# Editing a nanobody against 2-isopropylmalate synthase

The target is bacterial 2-isopropylmalate synthase.

Target sequence: MGRSAFAHKGGVHVSAVTKNSAAYEHMPPELVGNSRRVLVSDMAGKSNIAYKAKALGIDLDKKNALGKVVREVKLMEDKGYQFDAADGSLSVLMKKAVGQFVEPFTLECFSVVTSRTLDNPCLSQATIKISVGGEEELTAAEGNGPVNALDHALRKALTKFYPQIKEMHLVDFKVRTLEGSEGTAAGVRVLLDSTDGSELWSTTGVSENIIEASWQALIDSIEYKLSKDRKKR

Starting nanobody, numbered sequentially along the chain: EVQLVESGGGLVQPGRSLTLSCAASGSTFSFPVSGWYRQAPGKQRELVAAIGFLETSYADSVKGRFTISRDNAKNSIYLQMNSLRPEDTALYYCARKDEDRISFQYWGQGTQVTVSS

All structures and outcomes here are model predictions, so experiments might show something different.

## CDR2 and CDR3 against the target's strands

The first trial is G52->D, at a CDR2 glycine that only grazes target V171 and D172. Following this edit, the complex shows severely impaired predicted binding. The variant cannot be placed reliably on the target, perhaps because there is no room for a side chain here. The starting design remains the baseline.

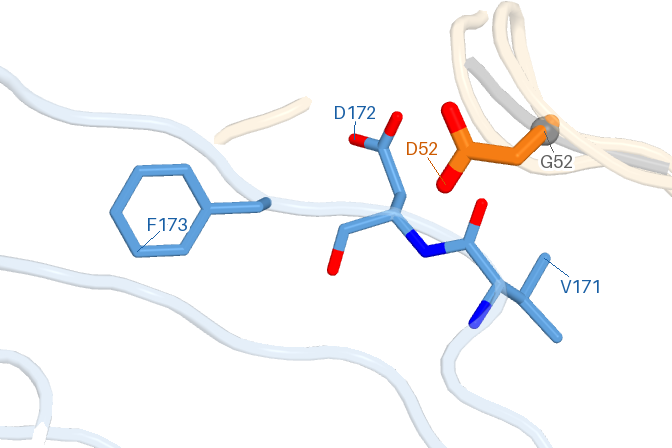
G52->D laid onto the baseline pose, with the old residue in gray, the new side chain in orange and target V171, D172 and F173 in blue. In every panel, a dashed line is a polar contact in that particular model; the text goes by what most predictions agree on, which may be fewer bonds.

R101->K changes a CDR3 arginine that has no consistent contact with the target. The edit leaves the predicted stability of the complex about the same and is not kept. Lysine finds no partner either. The pose shifts and binder E99 loses its salt bridge to target K174, which suggests that this bridge is dispensable.

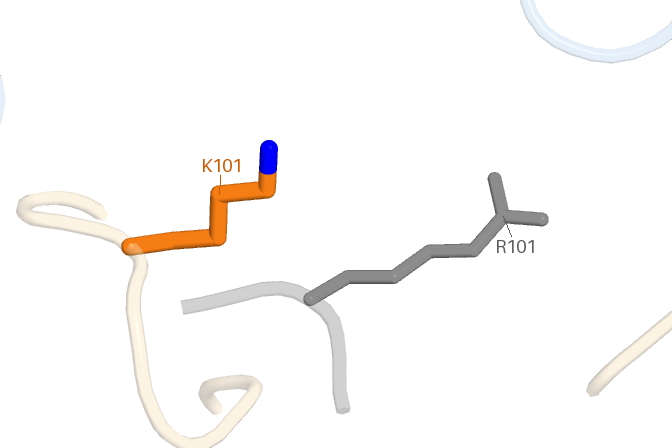
R101->K, with the old binder laid onto the new pose and no target residue near enough to draw.

L54->Y replaces a CDR2 leucine that rests against target L170, V171, D172 and F173 and shares a backbone hydrogen bond with V171. For this variant, predicted affinity declines sharply, so leucine stays. No dependable binding mode emerges, possibly because the large, rigid ring cannot fit where leucine does.

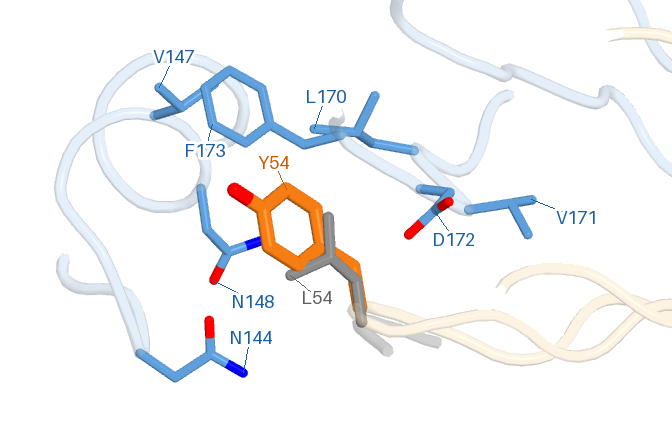
L54->Y among target N144, V147, N148 and L170 to F173.

## CDR3 near target A85 and D193

I102->S alters a CDR3 isoleucine that lies against target A85. Due to this edit, the predicted interaction is greatly reinforced, and the variant becomes the baseline. In a shifted pose, serine touches target A85 and D87 and hydrogen-bonds to the D87 backbone. A small hydroxyl group can approach and satisfy backbone groups in a way that a hydrocarbon cannot. That benefit apparently outweighs the changes elsewhere: binder K97 loses its hydrogen bond to target S202 and nears the like-charged target K174, while binder E99 loses its bridge to K174.

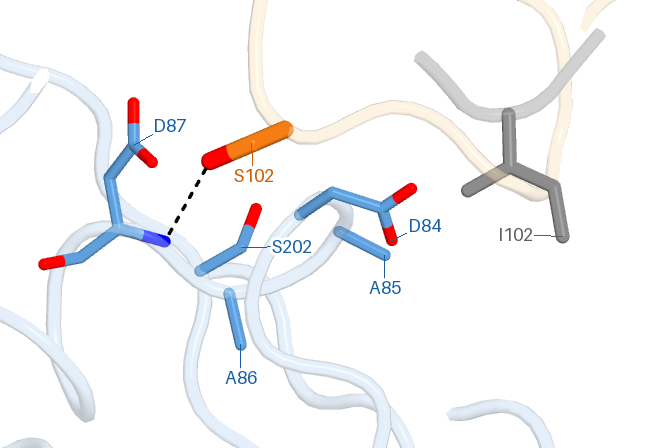
I102->S near target D84 to D87 and S202, with the old binder laid onto the new pose.

K97->R changes a CDR3 lysine that forms a salt bridge with target D193, close to target K174. Following the edit, the modelled complex shows impaired binding, and lysine is retained. Arginine preserves the bridge, but the pose moves. Binder S102 trades its bond to the target D87 backbone for one to D84, and binder S57 and F104 lose contact with target H169 and L200, respectively. The bulkier group may keep the charge pair at the expense of the surrounding fit.

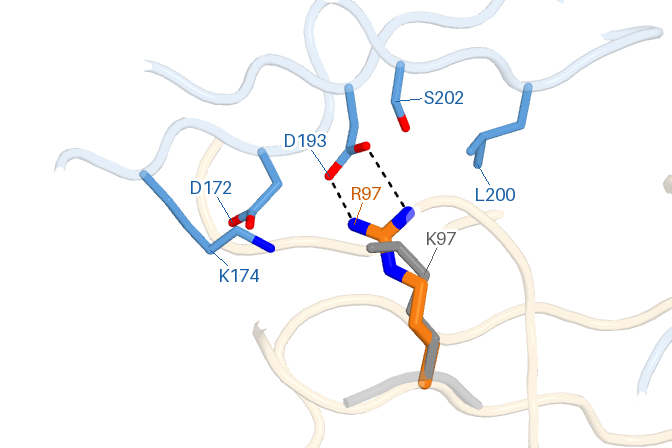
K97->R near target K174, D193 and L200, with the old binder laid onto the new pose.

## CDR2 along target H169 to F173 and the G197 loop

G52->L returns to the binder glycine lying lightly against target V171 and D172. This edit is predicted to destabilize the complex greatly and is dropped. The model settles on no clear arrangement. Since a hydrophobic residue fares as poorly as an acidic one, charge alone is unlikely to be the cause.

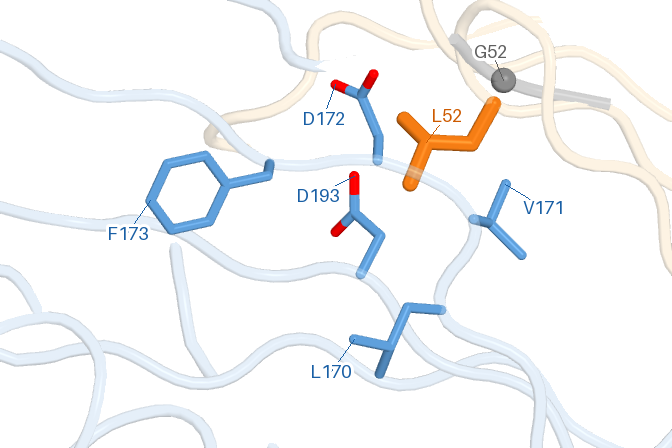
G52->L laid onto the baseline pose, beside target L170 to F173 and D193.

T56->H edits a binder threonine that just brushes target H169. For this variant, computed affinity holds steady, and the baseline is unchanged. Histidine makes equally marginal contact, which probably explains the tolerance. Binder L47 gains contact with target E199, and binder E55 gains a hydrogen bond to the target L170 backbone, without evident benefit.

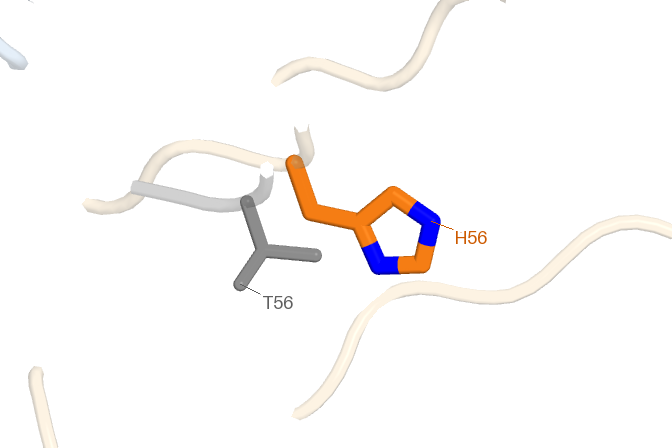
T56->H, with no target residue close enough to be shown.

A59->G removes a methyl group from a binder residue in faint contact with target G197. The predicted strength of the interaction is undisturbed, and alanine stays. Although the pose shifts, glycine still only skims G197, so the methyl group seems to contribute little.

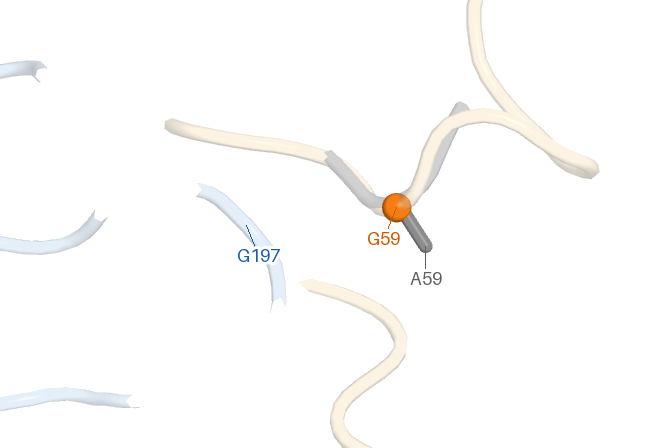
A59->G beside target G197, with the old binder laid onto the new pose.

L54->I rearranges the binder leucine, which in this baseline touches target G11 as well as L170 to F173. Following the edit, the complex shows weaker predicted binding, so leucine is kept. Isoleucine retains the strand contacts and the backbone bond to target V171 but loses G11. The pose shifts, and binder E55 now bonds to the target L170 backbone through its side chain instead of its own backbone. Branching closer to the main chain may disturb the pairing with this strand.

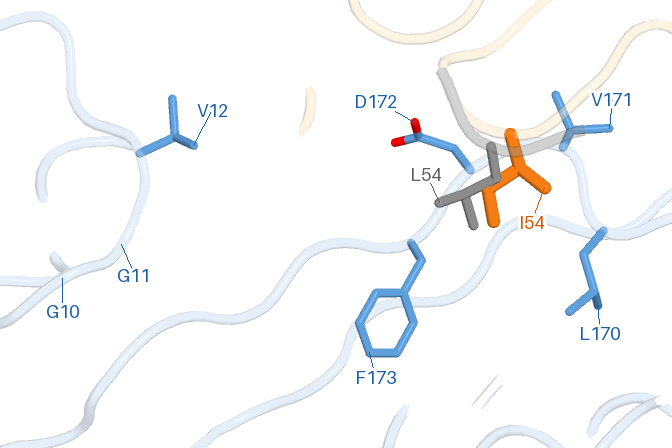
L54->I between target G10 to V12 and L170 to F173.

S57->Q lengthens a binder serine that sits against target H169. The edit strongly destabilizes the modelled complex and is set aside. The variant has no trustworthy pose, so there are no contacts to explain the loss.

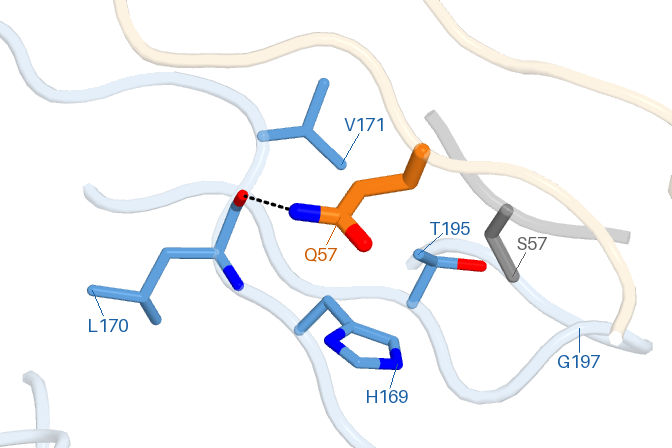
S57->Q near target H169, T195 and G197.

L54->Q puts an amide where the binder leucine meets target G11 and L170 to F173. For this variant, expected affinity falls steeply, and the baseline stands. Its placement on the target is uncertain. Together with tyrosine and isoleucine, glutamine suggests that the site needs both the nonpolar character and the shape of leucine.

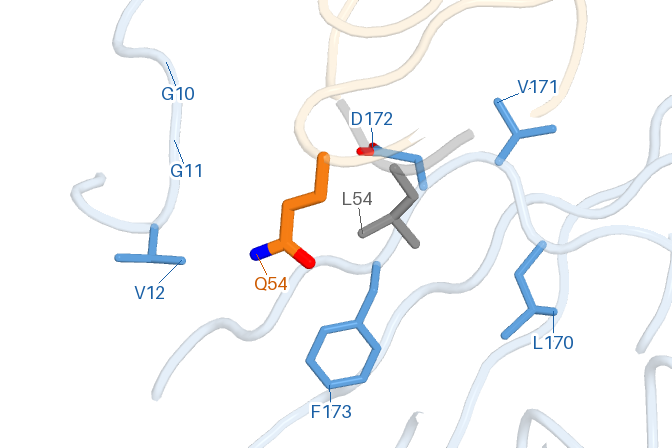
L54->Q with target G10 to V12 and L170 to F173.

G52->N adds a small, neutral polar side chain where the binder glycine skirts target V171 and D172. Due to this edit, the predicted interaction is badly undermined, and glycine remains. Again no convincing pose appears. Asparagine can often adopt backbone angles typical of glycine, so crowding may be the likelier explanation.

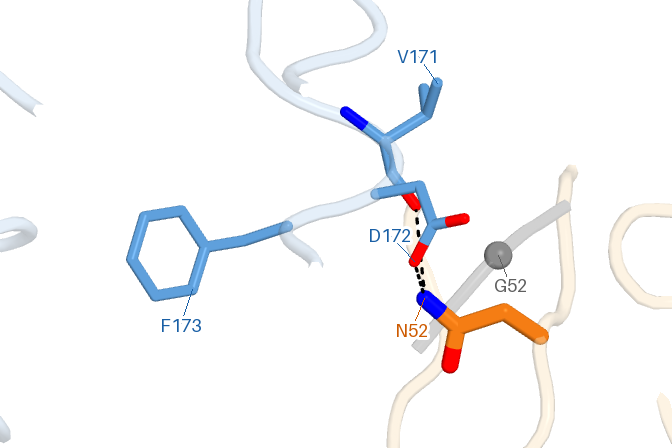
G52->N beside target V171, D172 and F173.

F53->N replaces a binder phenylalanine that leans on target H13 while its backbone hydrogen-bonds to target V171 and D172. Following this edit, the complex shows improved predicted binding, and N53 joins S102 in the baseline. Asparagine gives up H13 but keeps the backbone bonds, and its side chain now nestles against D172 and hydrogen-bonds to it. An amide probably suits this acidic neighbour better than an aromatic ring does.

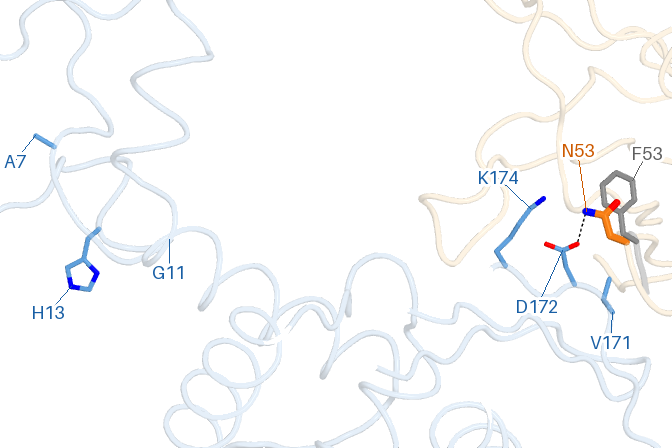
F53->N near target H13, V171, D172 and K174.

S57->Y places a ring at the binder serine that contacts target H169. The edit leaves the computed stability of the complex essentially unchanged and is not carried forward. Tyrosine keeps H169 and also reaches target T195 and G197. As the pose shifts, binder N53 bonds to the target F173 backbone and binder S102 to target S202, but binder L47 and S102 lose contact with target S198 and A85, respectively. These gains and losses may cancel. Since tyrosine is tolerated, size alone cannot explain the glutamine result.

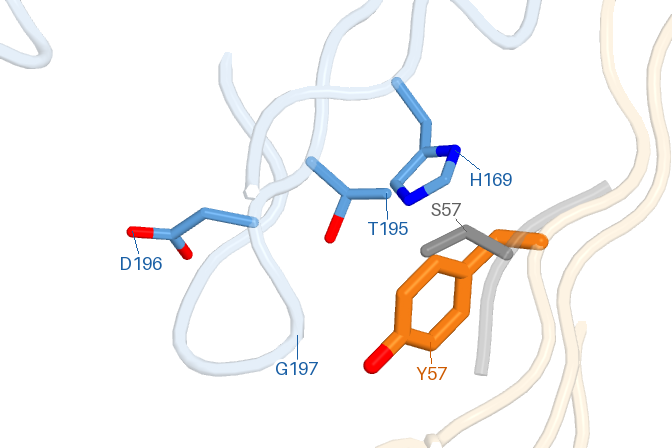
S57->Y near target H169 and T195 to G197.

G52->A adds just a methyl group to the binder glycine bordering target V171 and D172. For this variant, predicted affinity declines drastically, so glycine is retained. The model cannot position the binder with confidence. Even the smallest addition is rejected, which points to a very tight space or a backbone shape that requires glycine.

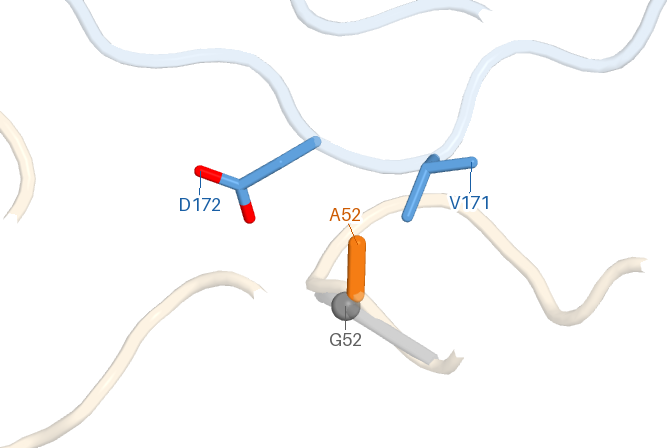
G52->A laid onto the baseline pose, beside target V171 and D172.

## CDR1 beside target K174

P32->Q changes a CDR1 proline that has only glancing contact with target D172 and K174 in this baseline. Due to the edit, the predicted interaction is reinforced, and the variant becomes the baseline. Glutamine itself hardly reaches K174, so its own contacts do not explain the gain. Elsewhere, binder N53 and S102 gain hydrogen bonds to the backbones of target F173 and D84, while binder V33 and E55 lose packing against target V171 and L170, respectively. Removing the rigid proline may let the neighbouring loops settle differently.

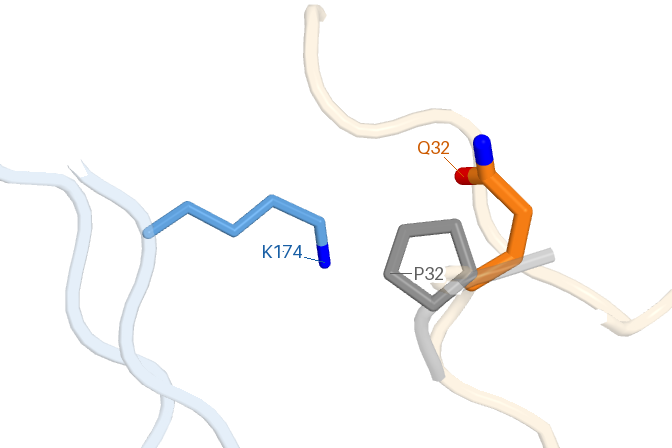
P32->Q beside target K174.

## The whole interface

The best design overall carries I102->S, F53->N and P32->Q, and it is predicted to bind far better than the start.

Final sequence: EVQLVESGGGLVQPGRSLTLSCAASGSTFSFQVSGWYRQAPGKQRELVAAIGNLETSYADSVKGRFTISRDNAKNSIYLQMNSLRPEDTALYYCARKDEDRSSFQYWGQGTQVTVSS

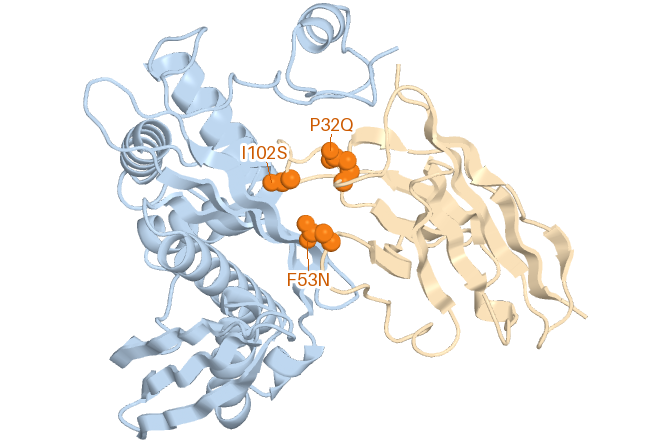
The final complex, with the target in pale blue, the binder in pale orange and the side chains that differ from the start as orange spheres.

The predictions favor a binder whose CDR2 backbone, at positions 53 to 55, pairs with the target strand around L170 and V171. This segment does best with glycine at 52, a hydrogen-bonding asparagine at 53 and the nonpolar leucine at 54. In CDR3, a small polar serine at 102 bonds to the target backbone from D84 to D87, while binder K97 and E99 supply opposite charges for target D193 and R176. Binder V33 and L47 add packing, though neither is varied here, and glutamine is preferred to proline at binder position 32.

The predictions argue against adding a side chain at binder position 52, changing the shape or polarity of L54, or placing arginine at 97 or glutamine at 57. The edits tried at the binder's peripheral positions 56, 59 and 101 make little difference.